Researcher: The target is a bacterial VapC family toxin from a type II toxin-antitoxin system.

Target sequence: MIVLDASAAIDYLVDGGERGDWVRERLPRGAGLAAPHVIDLEVVSGLRRLLACADVTRRQAENGLTDFGELHLTRYPMTIFLDRIWRLRTMLTPYDAAYVALGEALGSPLLTTDARLQAHGHRAAIVAFPG

Starting nanobody, numbered sequentially along the chain: DVQLVESGGGSVQAGGSLRLSCAASGRKVSHLTVAWFRQAPGKEREFVVAIRASLDSTSYADSVKGRFTISVDNAKDTVYLQMNSLKPEDTAVYYCAARIGISTREEQMEYWGLGTQVTVSS

Computed backbone of the complex, before any changes:
Amino acid sequence: MIVLDASAAIDYLVDGGERGDWVRERLPRGAGLAAPHVIDLEVVSGLRRLLACADVTRRQAENGLTDFGELHLTRYPMTIFLDRIWRLRTMLTPYDAAYVALGEALGSPLLTTDARLQAHGHRAAIVAFPG
Amino acid sequence: DVQLVESGGGSVQAGGSLRLSCAASGRKVSHLTVAWFRQAPGKEREFVVAIRASLDSTSYADSVKGRFTISVDNAKDTVYLQMNSLKPEDTAVYYCAARIGISTREEQMEYWGLGTQVTVSS
Repeated sequence: MIVLDASAAIDYLVDGGERGDWVRERLPRGAGLAAPHVIDLEVVSGLRRLLACADVTRRQAENGLTDFGELHLTRYPMTIFLDRIWRLRTMLTPYDAAYVALGEALGSPLLTTDARLQAHGHRAAIVAFPG
Repeated sequence: DVQLVESGGGSVQAGGSLRLSCAASGRKVSHLTVAWFRQAPGKEREFVVAIRASLDSTSYADSVKGRFTISVDNAKDTVYLQMNSLKPEDTAVYYCAARIGISTREEQMEYWGLGTQVTVSS
């Protein structure tokens, strides 16, 4: 079981370079992927931003959404984590804290391509793209 | 740039076996979704089987399930299709295709081989 954040999901789906390949090498064989429900909106928002910046074509973004819908991902509601998210508020945004809280609860590493998530002061194992 | 080269096609009697190979170059096969499609004369090209190495996931068309097995040799960047219990209906040109991503839809495939002929006689 690996907790997948939106940055790693987006890079897996659309990046043919180093970040995407790094994620592809670290996805669990049959162990499964987990995320907060909010990942759905974050992926859409991220693909929209990449399209607006011309970092992807419209076709690539649409294929990415189709692929995301086919990704087998167990989604978790965040209501049960609100207390933990609140306690993390001085270090992390609520969005980042949701992934961290899930990782702590599942005892699972959090896979990210966003190096800013390597904050201290929590118990989640962070696996981050080094660049 | 990815290139795909199929081999292993030929003629066989019904009930026989063949093994097709798809050698990839330009990118590690472990980073790709690789699929086999086939096209019989006068018919639309159809999905046969796919493997998504990063997810350790395979998909089979109902018509080949239990008879065909897809596998990968990552060291050789080669995908294999073992075809057992072949039927005359399996006669087609078999194409290897690949993409970055998950979906195995034909229109989303980014790279295509030239195909290899499989003929199954009664």

Modeller: All structures and binding outcomes here are computational predictions, and none has been measured.

Researcher: What happens with the nanobody edits Asp56 to Glu in CDR2 and Ile102 to Pro in CDR3?

Modeller: Predicted binding is reduced, so the starting design remains the baseline. Ile102 packs against target Tyr12, Asp67 and Leu71, and its backbone hydrogen-bonds to Asp67. Proline, which has no backbone NH, only grazes this patch. Glu56 loses the aspartate's contact with target Arg29, and the nanobody sits differently.

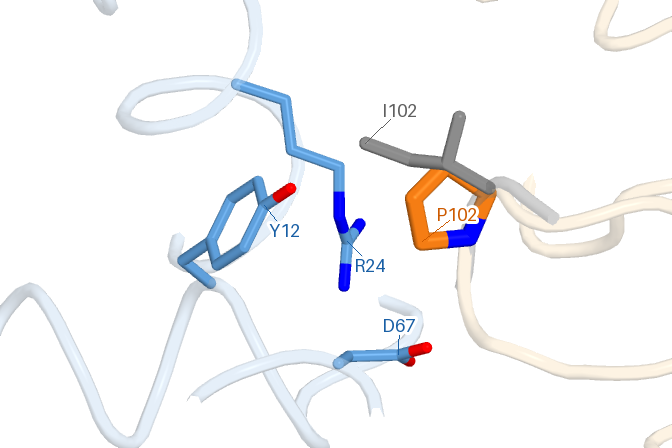
Ile102 to Pro near target Tyr12, Arg24 and Asp67, with the old binder overlaid on the new pose; close-ups show old side chains gray, new ones orange and target residues blue. In every panel, a dashed line is a polar contact in that particular model; only those that persist from model to model count as bonds in the text.

Researcher: And Ala53 to Asn in CDR2, with Thr104 to Val in CDR3?

Modeller: Predicted binding improves, making this the baseline. Neither position has a steady target contact before or after, so the contacts do not explain the gain.

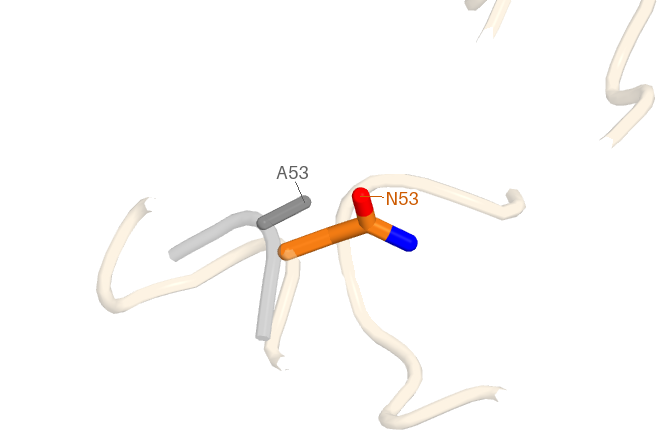
Ala53 to Asn, with no target residue close enough to draw.

Researcher: How about Ser54 to Thr in CDR2, with Gly101 to Gln and Ser103 to Gly in CDR3?

Modeller: Predicted binding is greatly reduced, and no reliable pose emerges. In the baseline, Ser54 hydrogen-bonds to target Tyr12, and Ser103 to target Glu70 and, through its backbone, Asp67. Glycine removes the hydroxyl at 103, while glutamine adds bulk where Gly101 skims Asp67. Either could unsettle CDR3.

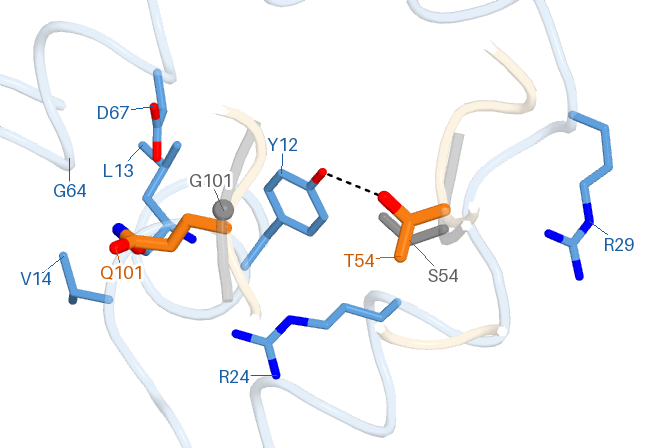
Ser54 to Thr and Gly101 to Gln, with target residues including Tyr12, Arg24 and Asp67.

Researcher: What about Gly101 to Lys and Ser103 to Arg?

Modeller: Again predicted binding is sharply reduced, with no dependable pose. Positive charges might seem suited to the target's Asp67 and Glu70, but these long side chains may not fit where small residues lie against the helix.

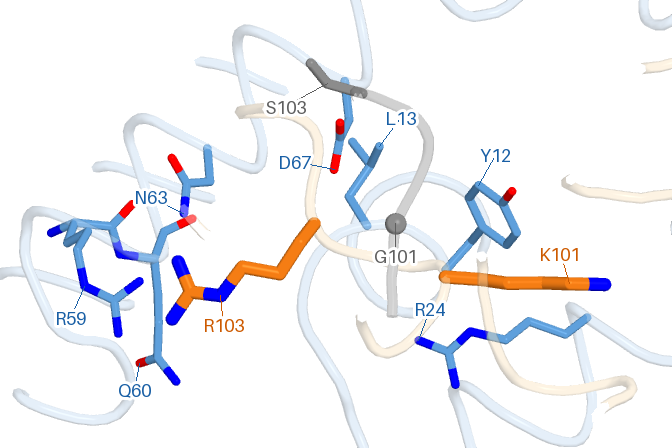
Ser103 to Arg and Gly101 to Lys, overlaid on the earlier pose near target Tyr12, Asn63 and Asp67.

Researcher: Suppose we make His31 to Gln in CDR1, Ser54 to Val, and Arg99 to Leu in CDR3.

Modeller: That greatly reduces predicted binding and leaves the pose uncertain. His31 lies against target Asp21, Arg24 and Glu25, hydrogen-bonding to the last, and Arg99 forms a salt bridge with target Asp67. Leucine cannot pair with that charge, and valine lacks the serine's hydroxyl for Tyr12. Any of these edits could contribute.

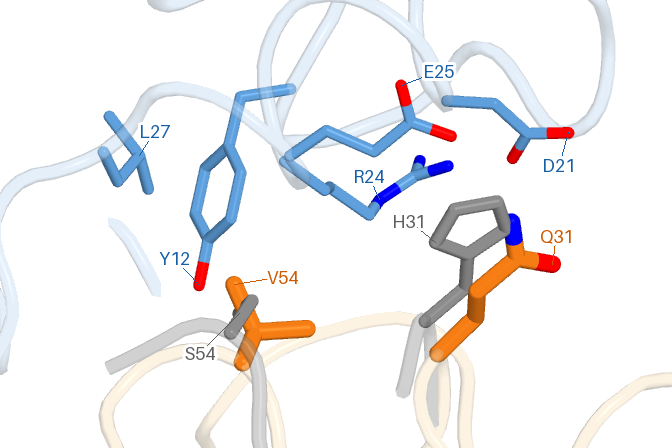
Ser54 to Val and His31 to Gln, with target Tyr12, Asp21, Arg24 and Glu25.

Researcher: And Gly101 to Ser with Arg105 to Gln, both in CDR3?

Modeller: The reduction in predicted binding is large, with no trustworthy pose. Gly101 only brushes target Asp67, and Arg105 only brushes Thr66 and Glu70, so lost contacts explain little. The loop may need glycine's backbone freedom, or the positive charge near Glu70.

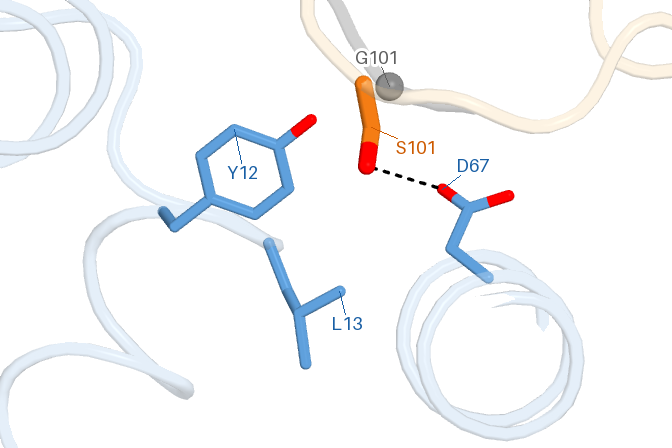
Gly101 to Ser, with target Tyr12, Leu13 and Asp67.

Researcher: What do Arg52 to Val in CDR2 and Ile100 to Leu in CDR3 do?

Modeller: They improve predicted binding and are carried forward. Leu100 packs against target Arg24, which isoleucine only grazed, perhaps because leucine's branching better suits arginine's hydrocarbon stem. Val52 lightly touches target Tyr12, where Arg52 had no steady contact. Nanobody Leu55 also gains packing against target Leu27.

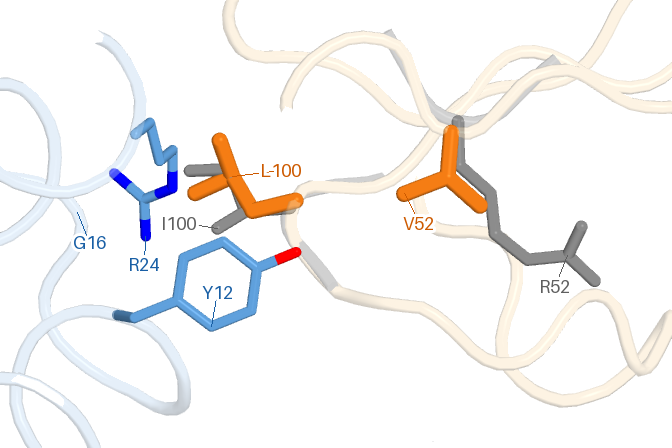
Ile100 to Leu and Arg52 to Val, with target Tyr12, Gly16 and Arg24.

Researcher: How do Arg27 to Lys in CDR1 and Arg99 to Ser fare?

Modeller: Predicted binding is much reduced. Lys27 keeps the arginine's salt bridge to target Asp21 and hydrogen bond to the Gly16 backbone. Ser99, however, gives up the Asp67 salt bridge, making it the likelier cause. Nanobody Ser103 also loses its bond to target Glu70.

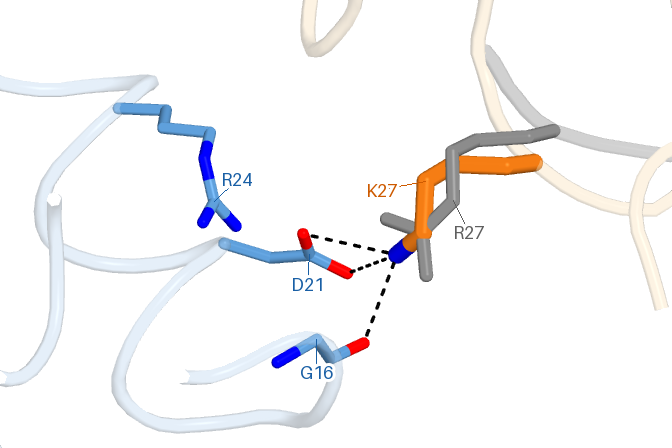
Arg27 to Lys, with target Gly16, Asp21 and Arg24.

Researcher: Take Ser54 to Thr and Asp56 to Gly, with Gln108 to Met in CDR3.

Modeller: Predicted binding is improved, and this becomes the baseline. Thr54 keeps the hydrogen bond to target Tyr12 and packing on Arg24, and now also packs against Tyr12, plausibly through its extra methyl. Met108 trades a hydrogen bond to target Asn63 for packing across Asn63 and Thr66. Gly56 largely lets go of target Arg29. The added packing may outweigh those losses, and threonine alone probably does not explain the earlier setback involving it.

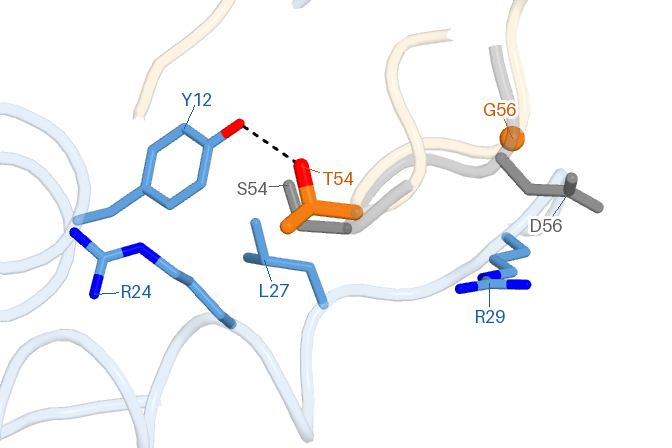
Ser54 to Thr and Asp56 to Gly, with target Tyr12, Arg24, Leu27 and Arg29.

Researcher: What about Thr54 to Tyr, Arg99 to Lys and Met108 to Tyr?

Modeller: Predicted binding is steeply reduced, although each new side chain adds contacts. Tyr54 reaches target Leu27, Tyr108 reaches Glu62, and Lys99 keeps the Asp67 salt bridge while bonding to Asn63. Elsewhere, nanobody Lys28 loses its salt bridge to target Glu25, and His31 and Leu55 lose packing. The larger rings may push the nanobody out of position.

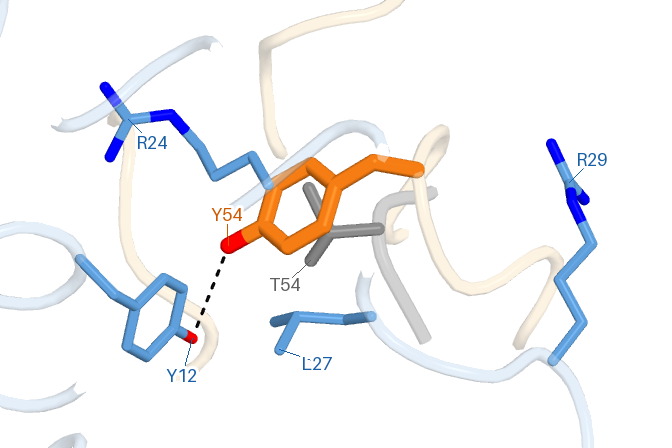
Thr54 to Tyr, with target Tyr12, Arg24, Leu27 and Arg29.

Researcher: And Arg27 to Tyr, Asn53 to Arg and Leu100 to Trp?

Modeller: These reduce predicted binding greatly. Uncharged Tyr27 loses the bonds to target Asp21 and Gly16, and Trp100 no longer rests on target Arg24. Nanobody His31 also loses its hydrogen bond to Glu25. Arg53 keeps the backbone bond that Asn53 makes to target Arg29 in this baseline, so the other edits look more suspect.

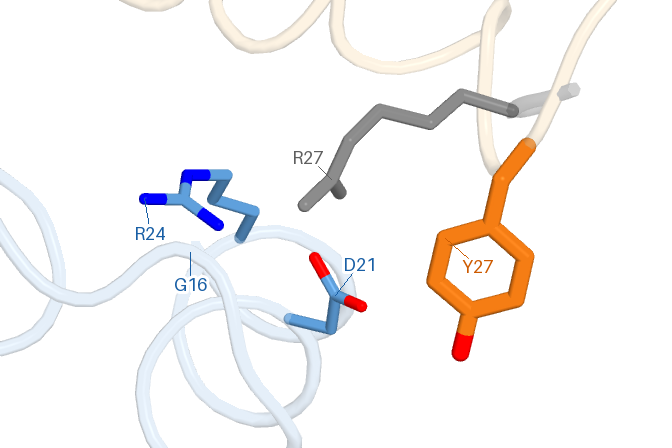
Arg27 to Tyr, with target Gly16, Asp21 and Arg24.

Researcher: What follows from Leu55 to Tyr in CDR2, Arg99 to His and Ile102 to Val?

Modeller: Predicted binding is heavily reduced. Val102 preserves the isoleucine's contacts, but the shorter, mostly neutral His99 cannot keep the salt bridge to target Asp67. Tyr55 retains target Leu71 and exchanges Leu27 for His72, while neighbouring Thr54 loses its packing. Both the lost charge pair and the disturbed CDR2 may matter.

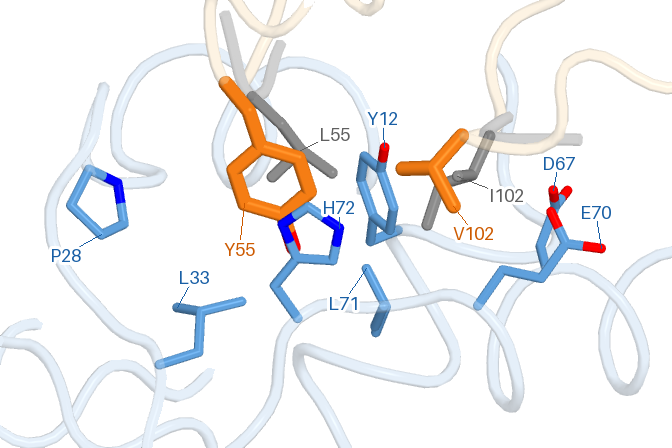
Leu55 to Tyr and Ile102 to Val, with target residues including Tyr12, Asp67, Leu71 and His72.

Researcher: How about Arg99 to Tyr with Ser103 to Gln?

Modeller: That brings a large reduction in predicted binding. Both new side chains hydrogen-bond to target Asp67, but its salt bridge is gone, as is the serine's bond to target Glu70. Nanobody Leu55 and Met108 also lose some packing. Neutral hydrogen bonds seem a poor substitute for the original arrangement.

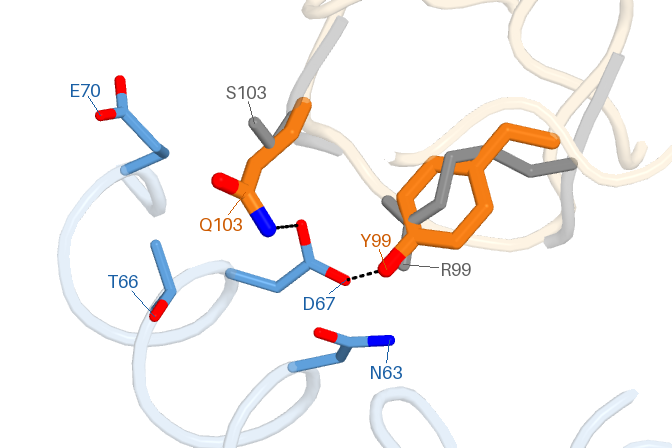
Ser103 to Gln and Arg99 to Tyr, with target Asn63, Thr66, Asp67 and Glu70.

Researcher: And Lys28 to Arg in CDR1, with Gly56 to Pro and Leu100 to Tyr?

Modeller: Predicted binding is reduced. Arg28 keeps the salt bridge to target Glu25, Pro56 packs on Arg29, and Tyr100 adds Gly16 to the Arg24 contact. But nanobody Leu55 comes away from target Leu27 and Leu71, possibly because the adjacent proline reshapes CDR2.

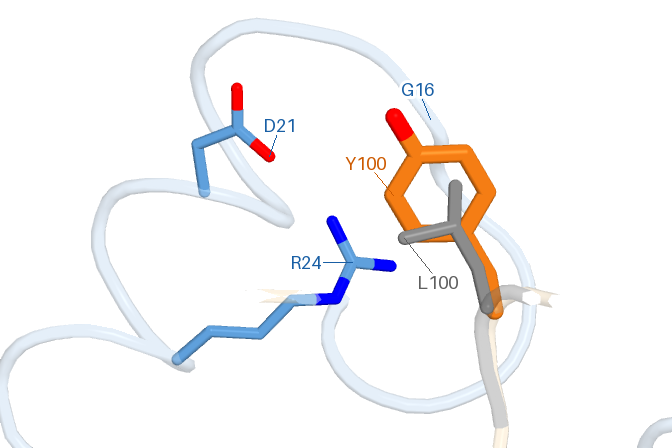
Leu100 to Tyr, with target Gly16, Asp21 and Arg24.

Researcher: What happens with Leu55 to Pro, Gly56 to Val and Ile102 to Thr?

Modeller: Predicted binding is strongly reduced. Pro55 leaves target Leu27 and Leu71 for His72, and Val56 finds no steady partner. Thr102 hydrogen-bonds to target Tyr12 but stops packing against it and Leu71, while nanobody Thr54 loses its own Tyr12 bond. This patch appears to favor hydrophobic cover.

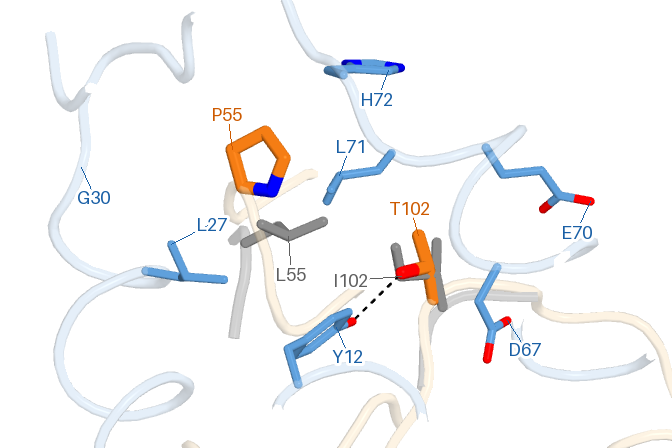
Ile102 to Thr and Leu55 to Pro, with target residues including Tyr12, Leu27, Leu71 and His72.

Researcher: Consider Arg27 to Lys, Lys28 to Arg and Gly101 to Phe.

Modeller: Here predicted binding is greatly reduced. Phe101 packs along target Tyr12 through Asp15, far beyond glycine's reach, and Lys27 keeps its bonds. Yet Arg28 loses target Glu25, and nanobody His31 loses its hydrogen bond to Asp21. Since Arg28 keeps that salt bridge in an earlier design, the ring may be displacing CDR1.

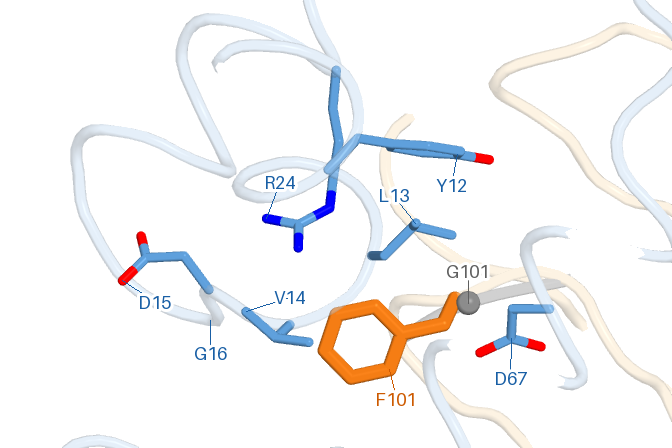
Gly101 to Phe, with target residues including Tyr12, Leu13, Val14 and Asp15.

Researcher: And His31 to Lys, Leu55 to Glu and Arg99 to Pro?

Modeller: No credible pose forms, and predicted binding is severely reduced. Glutamate puts a charge where leucine meets target Leu27 and Leu71, proline cannot form the Asp67 salt bridge, and lysine may not reproduce histidine's fit against Asp21 and Glu25. Their effects cannot be separated.

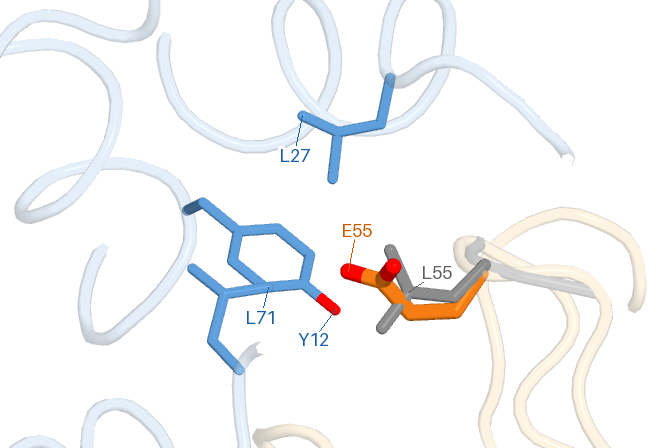
Leu55 to Glu, overlaid on the earlier pose near target Tyr12, Leu27 and Leu71.

Researcher: What about Thr54 to Val with Leu100 to Phe?

Modeller: This pair reduces predicted binding. Val54 keeps threonine's packing and adds target Leu27, but has no hydroxyl to bond with Tyr12. Phe100 still packs on target Arg24. The missing hydrogen bond is a plausible cause, though the ring could contribute.

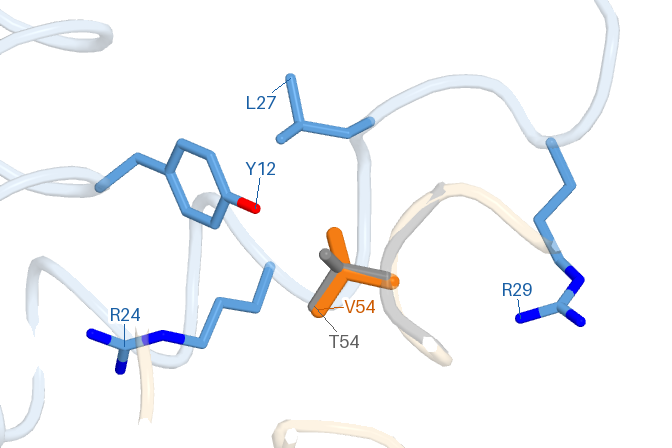
Thr54 to Val, with target Tyr12, Arg24, Leu27 and Arg29.

Researcher: Which design is best overall?

Modeller: The standing baseline, which carries Arg52 to Val, Ala53 to Asn, Ser54 to Thr, Asp56 to Gly, Ile100 to Leu, Thr104 to Val and Gln108 to Met. Its predicted binding is greatly improved over the start, and its interface is modelled with confidence.

Final sequence: DVQLVESGGGSVQAGGSLRLSCAASGRKVSHLTVAWFRQAPGKEREFVVAIVNTLGSTSYADSVKGRFTISVDNAKDTVYLQMNSLKPEDTAVYYCAARLGISVREEMMEYWGLGTQVTVSS

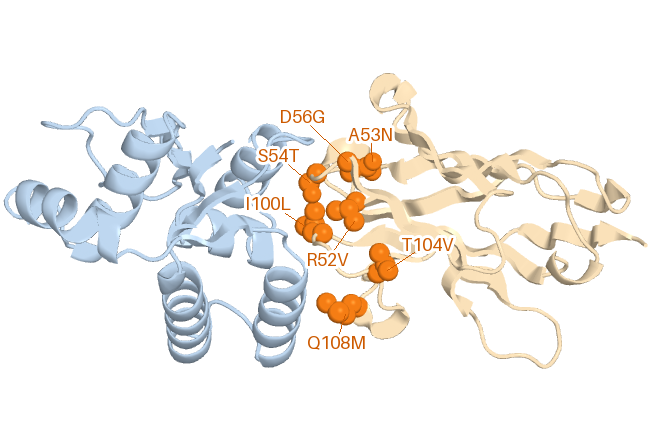
The whole final complex, with the target pale blue, the binder pale orange and side chains that differ from the start as orange spheres.

Researcher: So what does this target want from a binder?

Modeller: The predictions favor charged and polar partners for its acidic helix residues. Nanobody Arg27, Lys28 and His31 meet target Asp21 and Glu25, while Arg99 and Ser103 meet Asp67 and Glu70. Every design replacing Arg99 fares much worse, even with lysine, although edits always come in groups and no single effect is isolated.

They also favor moderately sized aliphatic side chains: nanobody Leu55 against target Leu27 and Leu71, Ile102 against Tyr12 and Leu71, Leu100 against Arg24, and Met108 against Asn63 and Thr66. Position 54 seems best small, with a hydroxyl for target Tyr12, and position 101 seems best left as glycine.

The predictions argue against aromatic rings at nanobody positions 54, 55 and 100, prolines in the contacting loops, and polar replacements at 55 and 102. Extra contacts from a larger side chain tend not to pay when established ones are lost elsewhere.